The target is the bacterial nucleoid-associated protein DCR97_07905: MPKGFGQILNQAKKMQERMQKLQEEMGEKTVEAQSGGGMVTCVVNGKQEIVSLSISNEVWEERDKELIEDLIIAAINEGLNKSKDLFQDELSKITGGMQLPFGL

The starting binder is a nanobody, numbered sequentially along its chain: QGQLVESGGGLVQPGGSLRLSCADAGSFFSTSWIGWYRQAPGKERELVARISPDGKTKYADFVKGRFTISRDNAKSTLYLQMNSLKPEDTAMYYCAKLDVSPRSPNWGYWGQGTRVTVSA

Folding the sequences together gives this model.
């Protein structure tokens, strides 16, 4: 094997190991999002998994299924966006700012 | 931010009618949930009617059939047509607007209210 080829393979292996570590760590990091001025809040981890959802008593007592559903959707979508941004920020530290295709 | 101004309240005899208006000088009226609430002296504030951005309506059990909620998105105005009024409808009536956006700073904006008095 040429020495230049062996160095490329070593860099690729180190990148793979750092990516695996990042994925494990992202499950432990969280972001918080809300809708309706805090009437619904959610916590999402760095792997885009919903950890918790909270509906305020004020909104719950309105007993309006469609209003509550809209609030939940808004909070969750914001949380998922923040989770995606968190992952991309951490990924950029590994790649030196290089954008990976298709969510890698 | 919303600024809500209610109008159309007044003194009316039992069986009479009133039309309440709520003008929204703020933004995002067409995408907001908006409704009417009322509070009689010594009682808790209660929902009267709510209308979704898509025009779906919800009425409290005590007002079904007598009141009609509507919205005019072009004029940024909410309405409540109140027919067959009863003395128990006497209350301060408030409109409230909720922006369900994640960027909304609060649950809703309340107007100062308009008084409805139903008495002989």
């Amino acid at each position: 094997m040429p020495k230049g080829f062996g160095q490329i393979l070593n860099q690729a292996k180190k990148m793979q190991e750092r990516m695996q570590k990042l994925q494990e760590e992202m499950g432990e990091k969280t972001v918080e999002a809300q809708s309706g001025g805090g009437m619904v809040t959610c916590v999402v981890n760095g792997k885009q998994e919903i950890v918790s959802l909270s509906i305020s008593n004020e909104v719950w007592e309105e007993r309006d299924k469609e209003l509550i559903e809209d609030l939940i959707i808004a909070a969750i979508n914001e949380g998922l966006n923040k989770s995606k941004d968190l992952f991309q920020d951490e990924l950029s530290k590994i790649t030196g700012g290089m954008q990976l295709p298709f969510g890698l | 931010q919303g600024q809500l101004v209610e109008s159309g309240g007044g003194l009316v005899q039992p069986g009479g009618s009133l039309r309440l208006s709520c003008a929204d000088a703020g933004s995002f009226f067409s995408t907001s949930w908006i409704g009417w609430y009322r509070q009689a002296p010594g009682k808790e504030r209660e929902l009267v009617a709510r209308i979704s951005p898509d025009g779906k309506t919800k009425y409290a059990d005590f007002v079904k059939g007598r009141f009609t909620i509507s919205r005019d998105n072009a004029k940024s105005t909410l309405y409540l047509q109140m027919n067959s009024l009863k003395p128990e409808d006497t209350a301060m009536y408030y409109c409230a607007k909720l922006d369900v956006s994640p960027r909304s700073p609060n649950w809703g904006y309340w107007g100062q209210g308009t008084r409805v008095t139903v008495s002989a």

Every structure and binding outcome here is computed rather than measured.

The target site combines acidic helical residues (E58, E62, E66, D70, E78), hydrophobic side chains (M39, V59, L67, L71, A74) and loops at G36–G37 and R63–D64. The binder sets W33 of CDR1 against target E66, L67 and D70. Its CDR2 brings the positive R50, K56 and K58, while its CDR3 covers the hydrophobic residues. Each trial changes the best binder so far, called the reference, and is compared with it.

What does L98M/W107I do to CDR3?

Result: Predicted affinity falls. In the reference, L98 touches target L67, and W107 lies against target M39, E58, V59 and L67. The variant cannot be placed reliably. Isoleucine may cover too little of that surface, but the two changes are not separated.

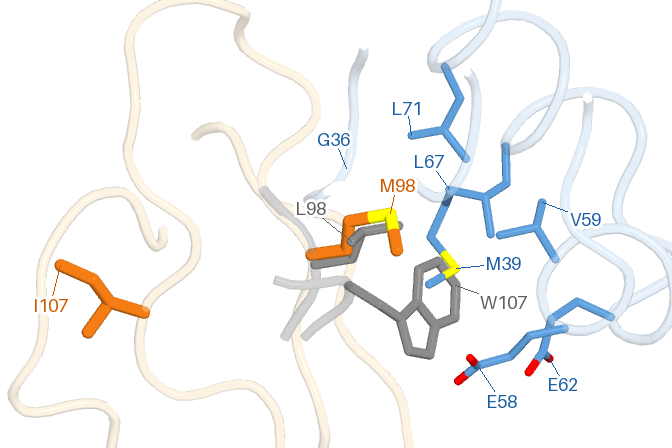
L98M/W107I on the reference pose, with old side chains gray, new ones orange and target residues, including M39, V59 and L67, blue. In every panel, a dashed line is a polar contact in that particular model; the description keeps to bonds found in a majority of the models.

How does K56Y/S101A fare, spanning CDR2 and CDR3?

Result: It comes out far behind in the prediction, with no dependable pose. K56 forms a salt bridge with target E66, while S101 only grazes target S35 and G36. Losing the charge is a plausible cause, though alanine may contribute.

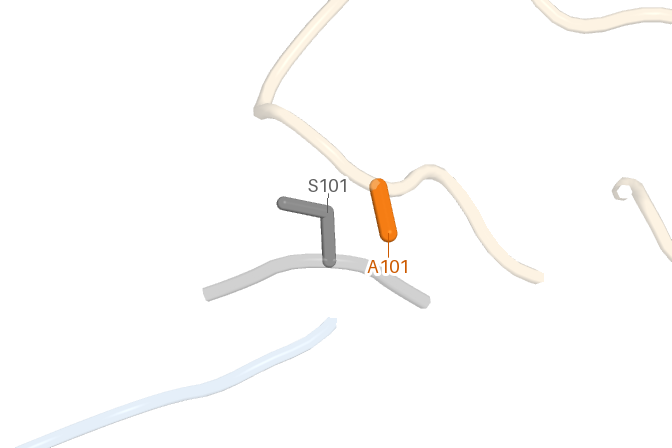
S101A on the reference pose, with no target residue close enough to draw.

Does F28T in CDR1 matter?

Result: It is predicted to be harmless, with no clear gain, so the reference stays. Neither side chain makes lasting contact with the target.

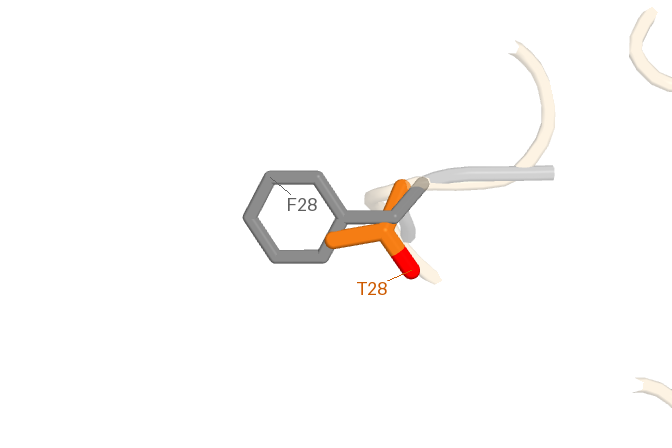
F28T, with no target residue nearby.

What about L98V/V100M in CDR3?

Result: Predicted binding is weaker. L98 and V100 rest on target L67 and L71 respectively. Shortening one and lengthening the other may spoil the hydrophobic fit, but the variant's placement is uncertain.

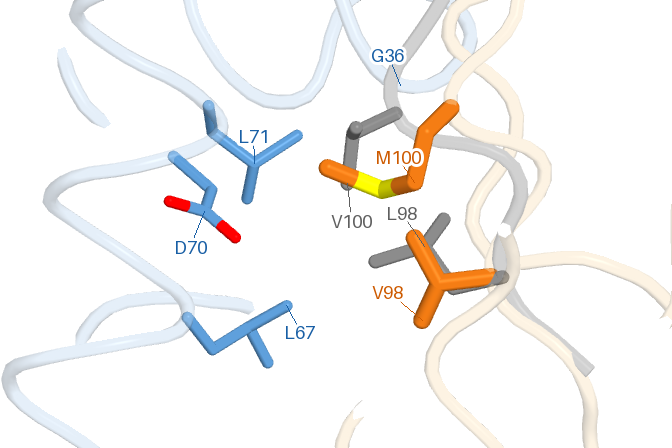
L98V/V100M on the reference pose, near target L67, D70 and L71.

And L98F by itself?

Result: Predicted affinity rises, and this becomes the reference. Leucine touches target L67, whereas phenylalanine has no consistent target partner, so the contacts do not explain the gain.

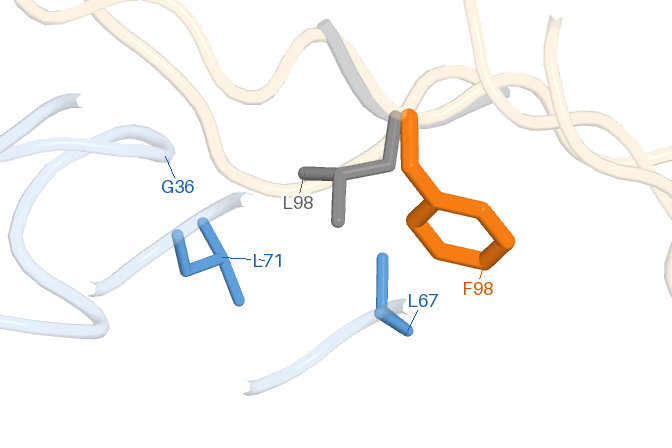
L98F near target G36, L67 and L71.

What happens with P102I, further along CDR3?

Result: It is expected to reduce affinity sharply. P102 sits against target E78, and the variant has no trustworthy pose. Proline restricts the backbone, so it may hold the loop in shape.

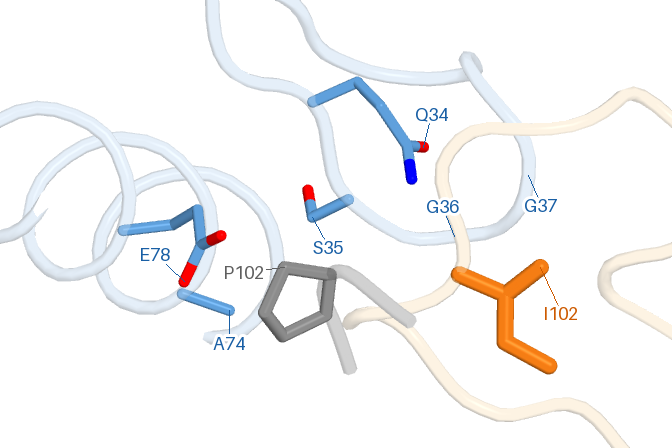
P102I on the reference pose, near target G36, A74 and E78.

What if D99L removes a charge from CDR3?

Result: Predicted affinity falls steeply, and the binding geometry becomes unclear. D99 only brushes target G36, which hardly explains the loss. It may instead support the loop's own conformation.

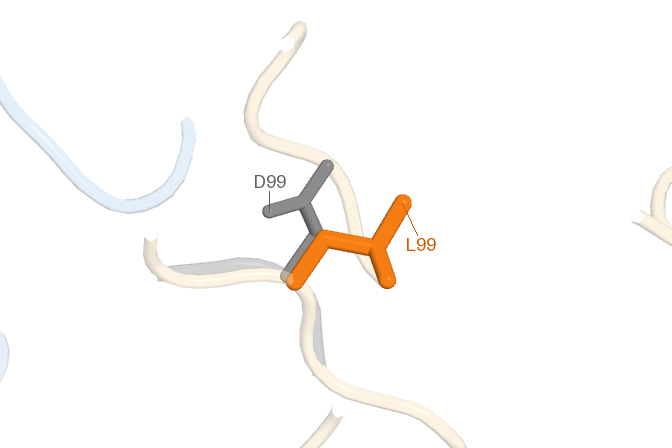
D99L on the reference pose, with no target residue in range.

How does CDR3 respond to S104A?

Result: The variant comes out ahead in the prediction and is the new reference. The backbone hydrogen bond to target G37 persists, and alanine now nestles against target G36. Binder K56 gains packing and a renewed salt bridge with target E66, and binder P102 reaches target A74. Dropping the hydroxyl perhaps allows a closer fit to the glycine loop.

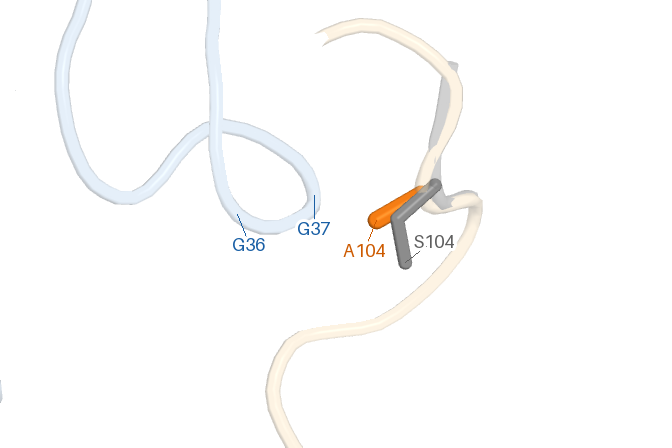
S104A beside target G36 and G37.

What does K56H/D99L do in this background?

Result: Predicted binding is much weaker, with no settled pose. Histidine, shorter and mostly neutral, may poorly replace the lysine bridging to target E66. Yet D99L, near target G36, is already a large predicted loss alone, so histidine's share is unknown.

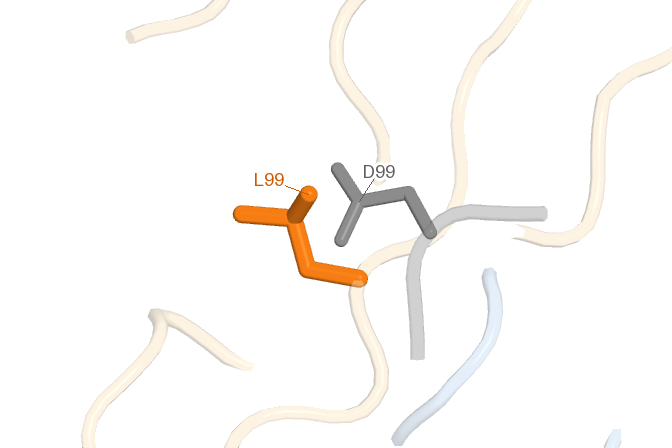
D99L, with no target residue close enough to show.

What follows from R50L/P105Y, in CDR2 and CDR3?

Result: The pair is predicted to be very harmful. R50 forms salt bridges with target E62 and D64, while P105 merely skims target G37. The new contacts are uncertain, but leucine has no charge to offer those acids.

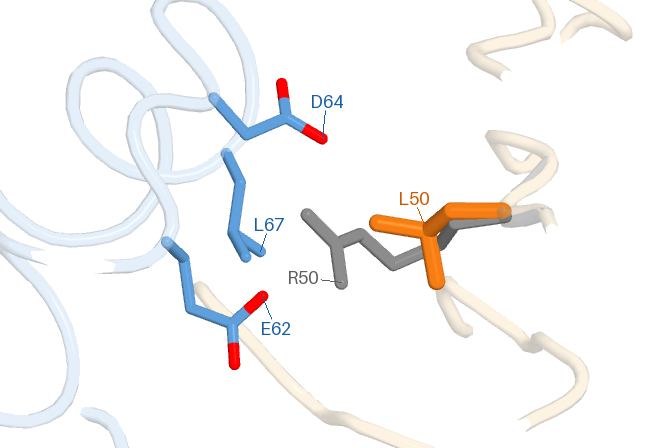
R50L on the reference pose, near target E62, D64 and L67.

And R50I alone?

Result: Predicted affinity again drops greatly, without a reliable pose. This isolates position 50 and suggests that arginine's pairing with target E62 and D64 is something hydrophobic bulk cannot replace.

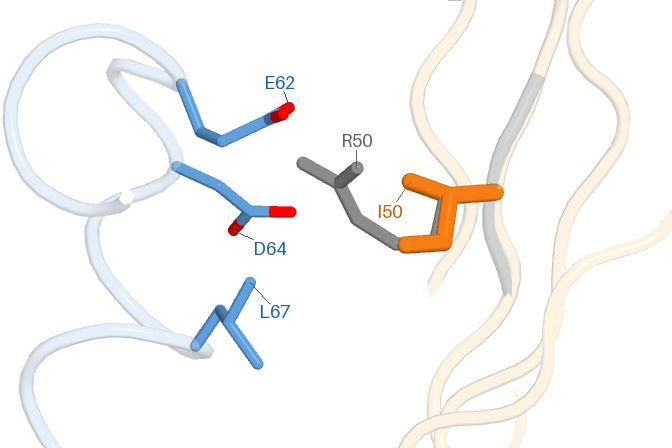
R50I on the reference pose, beside target E62, D64 and L67.

What does W33N do in CDR1?

Result: It comes out far behind in the prediction. Tryptophan spans target E66, L67 and D70 and hydrogen-bonds to D70, whereas asparagine retains only L67. Binder framework Y37 gains contact with target E62, but binder K56 loses its packing against target E66. Asparagine is probably too small to cover the helix.

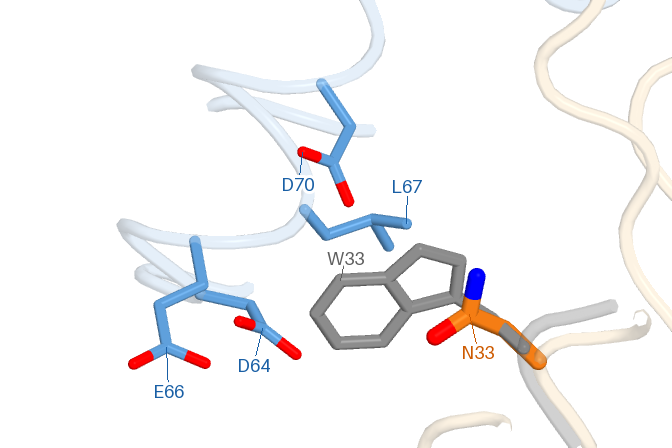
W33N facing target E66, L67 and D70.

Suppose S101D adds an acid to CDR3?

Result: It is expected to reduce affinity. The backbone hydrogen bonds from binder S101 and V100 to target G36 disappear, as does A104's packing there. New hydrogen bonds to target E58 and E62 apparently cannot offset the disturbed loop.

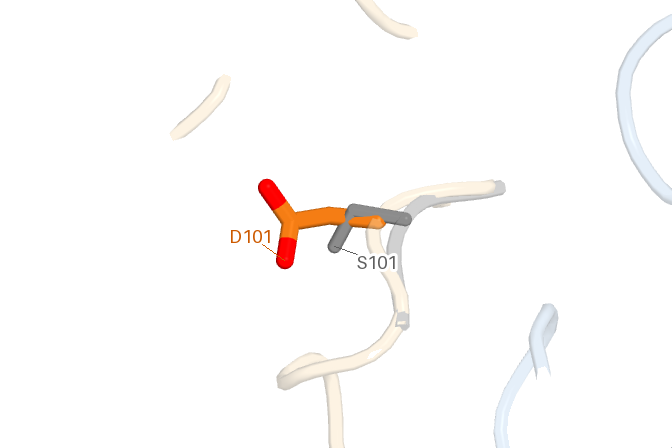
S101D, with no target residue within drawing range.

How does W33K fare opposite the acidic helix?

Result: Predicted binding is far weaker. Lysine keeps contact with target L67 and forms a salt bridge with target D70, but gives up target E66. Target E62 switches its salt bridge from binder R50 to R45, and binder K58 loses its hydrogen bond to target R63. A matching charge seems a poor substitute for the ring.

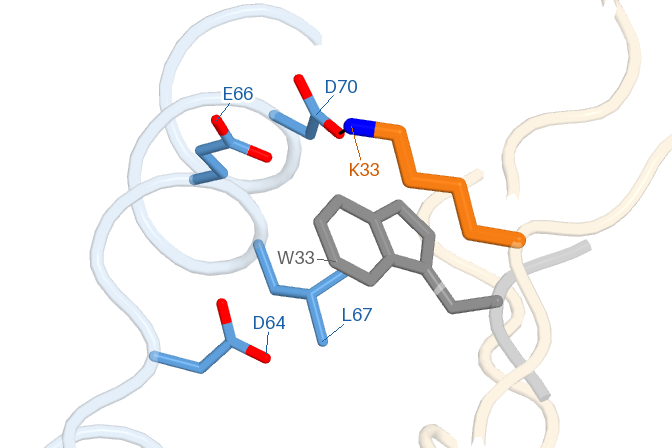
W33K facing target E66, L67 and D70.

What about W33Y/N106E, in CDR1 and CDR3?

Result: The pair is expected to enhance affinity and joins the reference. Tyrosine preserves the packing against target L67 and D70 and the hydrogen bond to D70, and now hydrogen-bonds to the backbone of target E66. Binder residue 106 only grazes target G36 and G37 either way. The contacts point toward tyrosine, but neither change is tested alone.

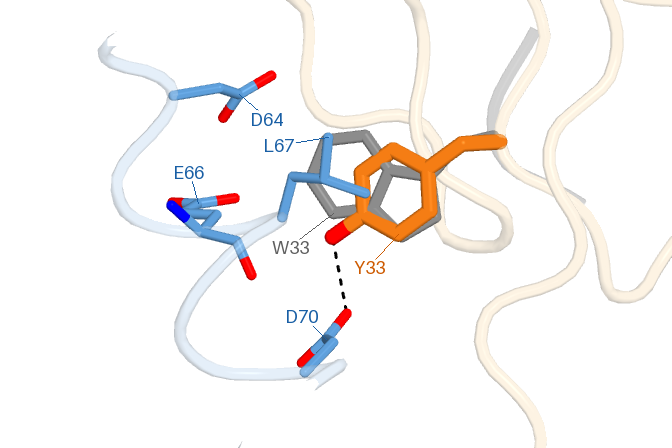
W33Y beside target E66, L67 and D70.

Where does Y33R/E106S take those same positions?

Result: Predicted affinity falls. Arginine touches target L67 and forms a salt bridge with target D70, but loses the bond to the backbone of target E66. Binder D54 also ends up near that like-charged glutamate. This fits a preference for an aromatic residue, although E106S may contribute.

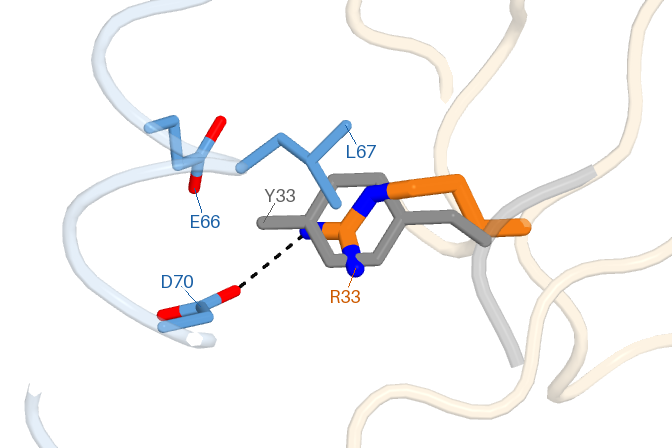
Y33R beside target E66, L67 and D70.

What if R50Y/P102H puts aromatic rings into CDR2 and CDR3?

Result: The variant comes out far behind in the prediction and cannot be placed with confidence. It replaces both the arginine bridging target E62 and D64 and the proline resting on target A74 and E78. Either loss could be responsible.

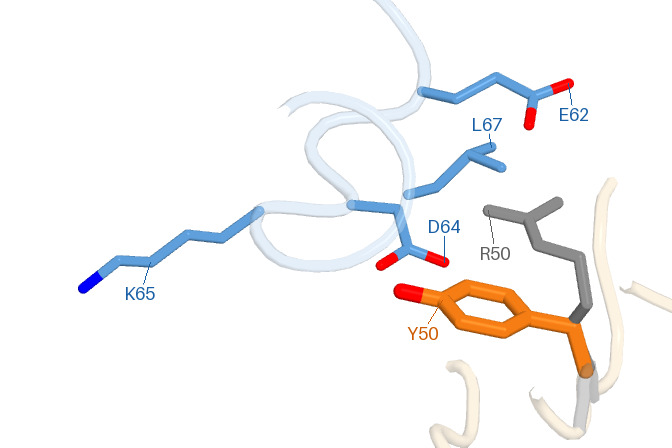
R50Y on the reference pose, near target E62, D64, K65 and L67.

How does Y33N/S101N compare?

Result: It is predicted to be very harmful, leaving the pose in doubt. In the reference, Y33 hydrogen-bonds to target E66 and D70, and S101's backbone to target G36. The outcome echoes W33N, though S101N may add to it.

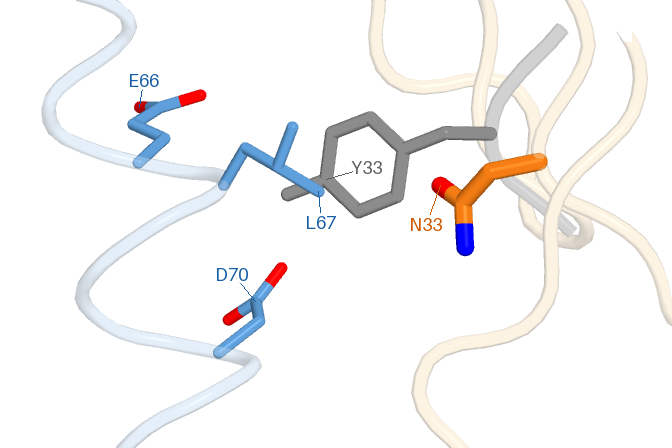
Y33N near target E66, L67 and D70.

What does W107A do in CDR3?

Result: Predicted affinity falls sharply. Tryptophan covers target G36, M39, V59, L67 and L71, whereas alanine scarcely reaches target G36 and G37. The binder shifts, S101 loses its bond to target G36, and P102 leaves target A74 and E78. Despite new framework contacts with target E58 and E62, the large ring appears necessary to anchor CDR3.

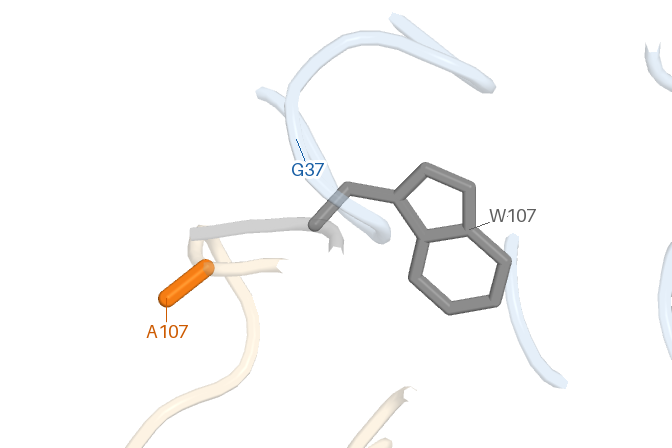
W107A near target G37, with the old binder laid onto the new pose.

The best design overall carries W33Y/L98F/S104A/N106E, with a confidently modelled interface and predicted binding far stronger than at the start: QGQLVESGGGLVQPGGSLRLSCADAGSFFSTSYIGWYRQAPGKERELVARISPDGKTKYADFVKGRFTISRDNAKSTLYLQMNSLKPEDTAMYYCAKFDVSPRAPEWGYWGQGTRVTVSA

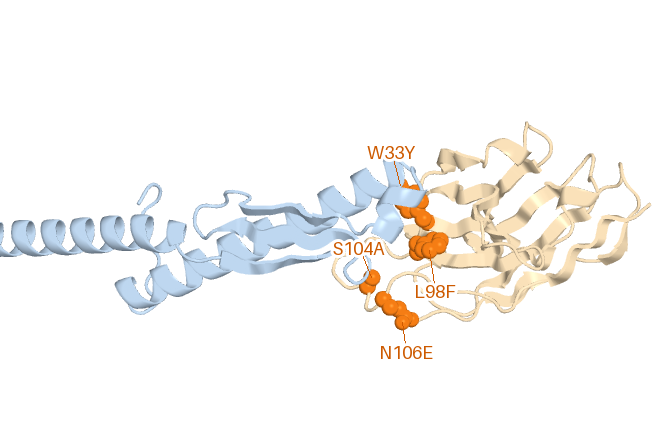
The final complex, with the target pale blue, the binder pale orange and the changed side chains as orange spheres.

What, then, does this target want? Along its acidic face, the predictions favor a hydrogen-bonding aromatic at binder position 33, lying over target L67 and D70, and arginine at binder position 50, paired with target E62 and D64. Binder Y37, K56 and K58 add polar contacts to target E62, E66 and the R63 backbone respectively, though none is tested alone.

In CDR3, the predictions favor the broad W107 ring on the hydrophobic patch, P102 against target A74 and E78, and a compact A104 beside target G36, where the backbones of binder V100 and S101 also hydrogen-bond. They favor binder F98 and D99 too, for reasons the contacts leave open. They weigh against trading the ring at 33 for a small polar or positive side chain, removing the charge at 50, shrinking 107, or placing leucine at 99, aspartate at 101 or isoleucine at 102.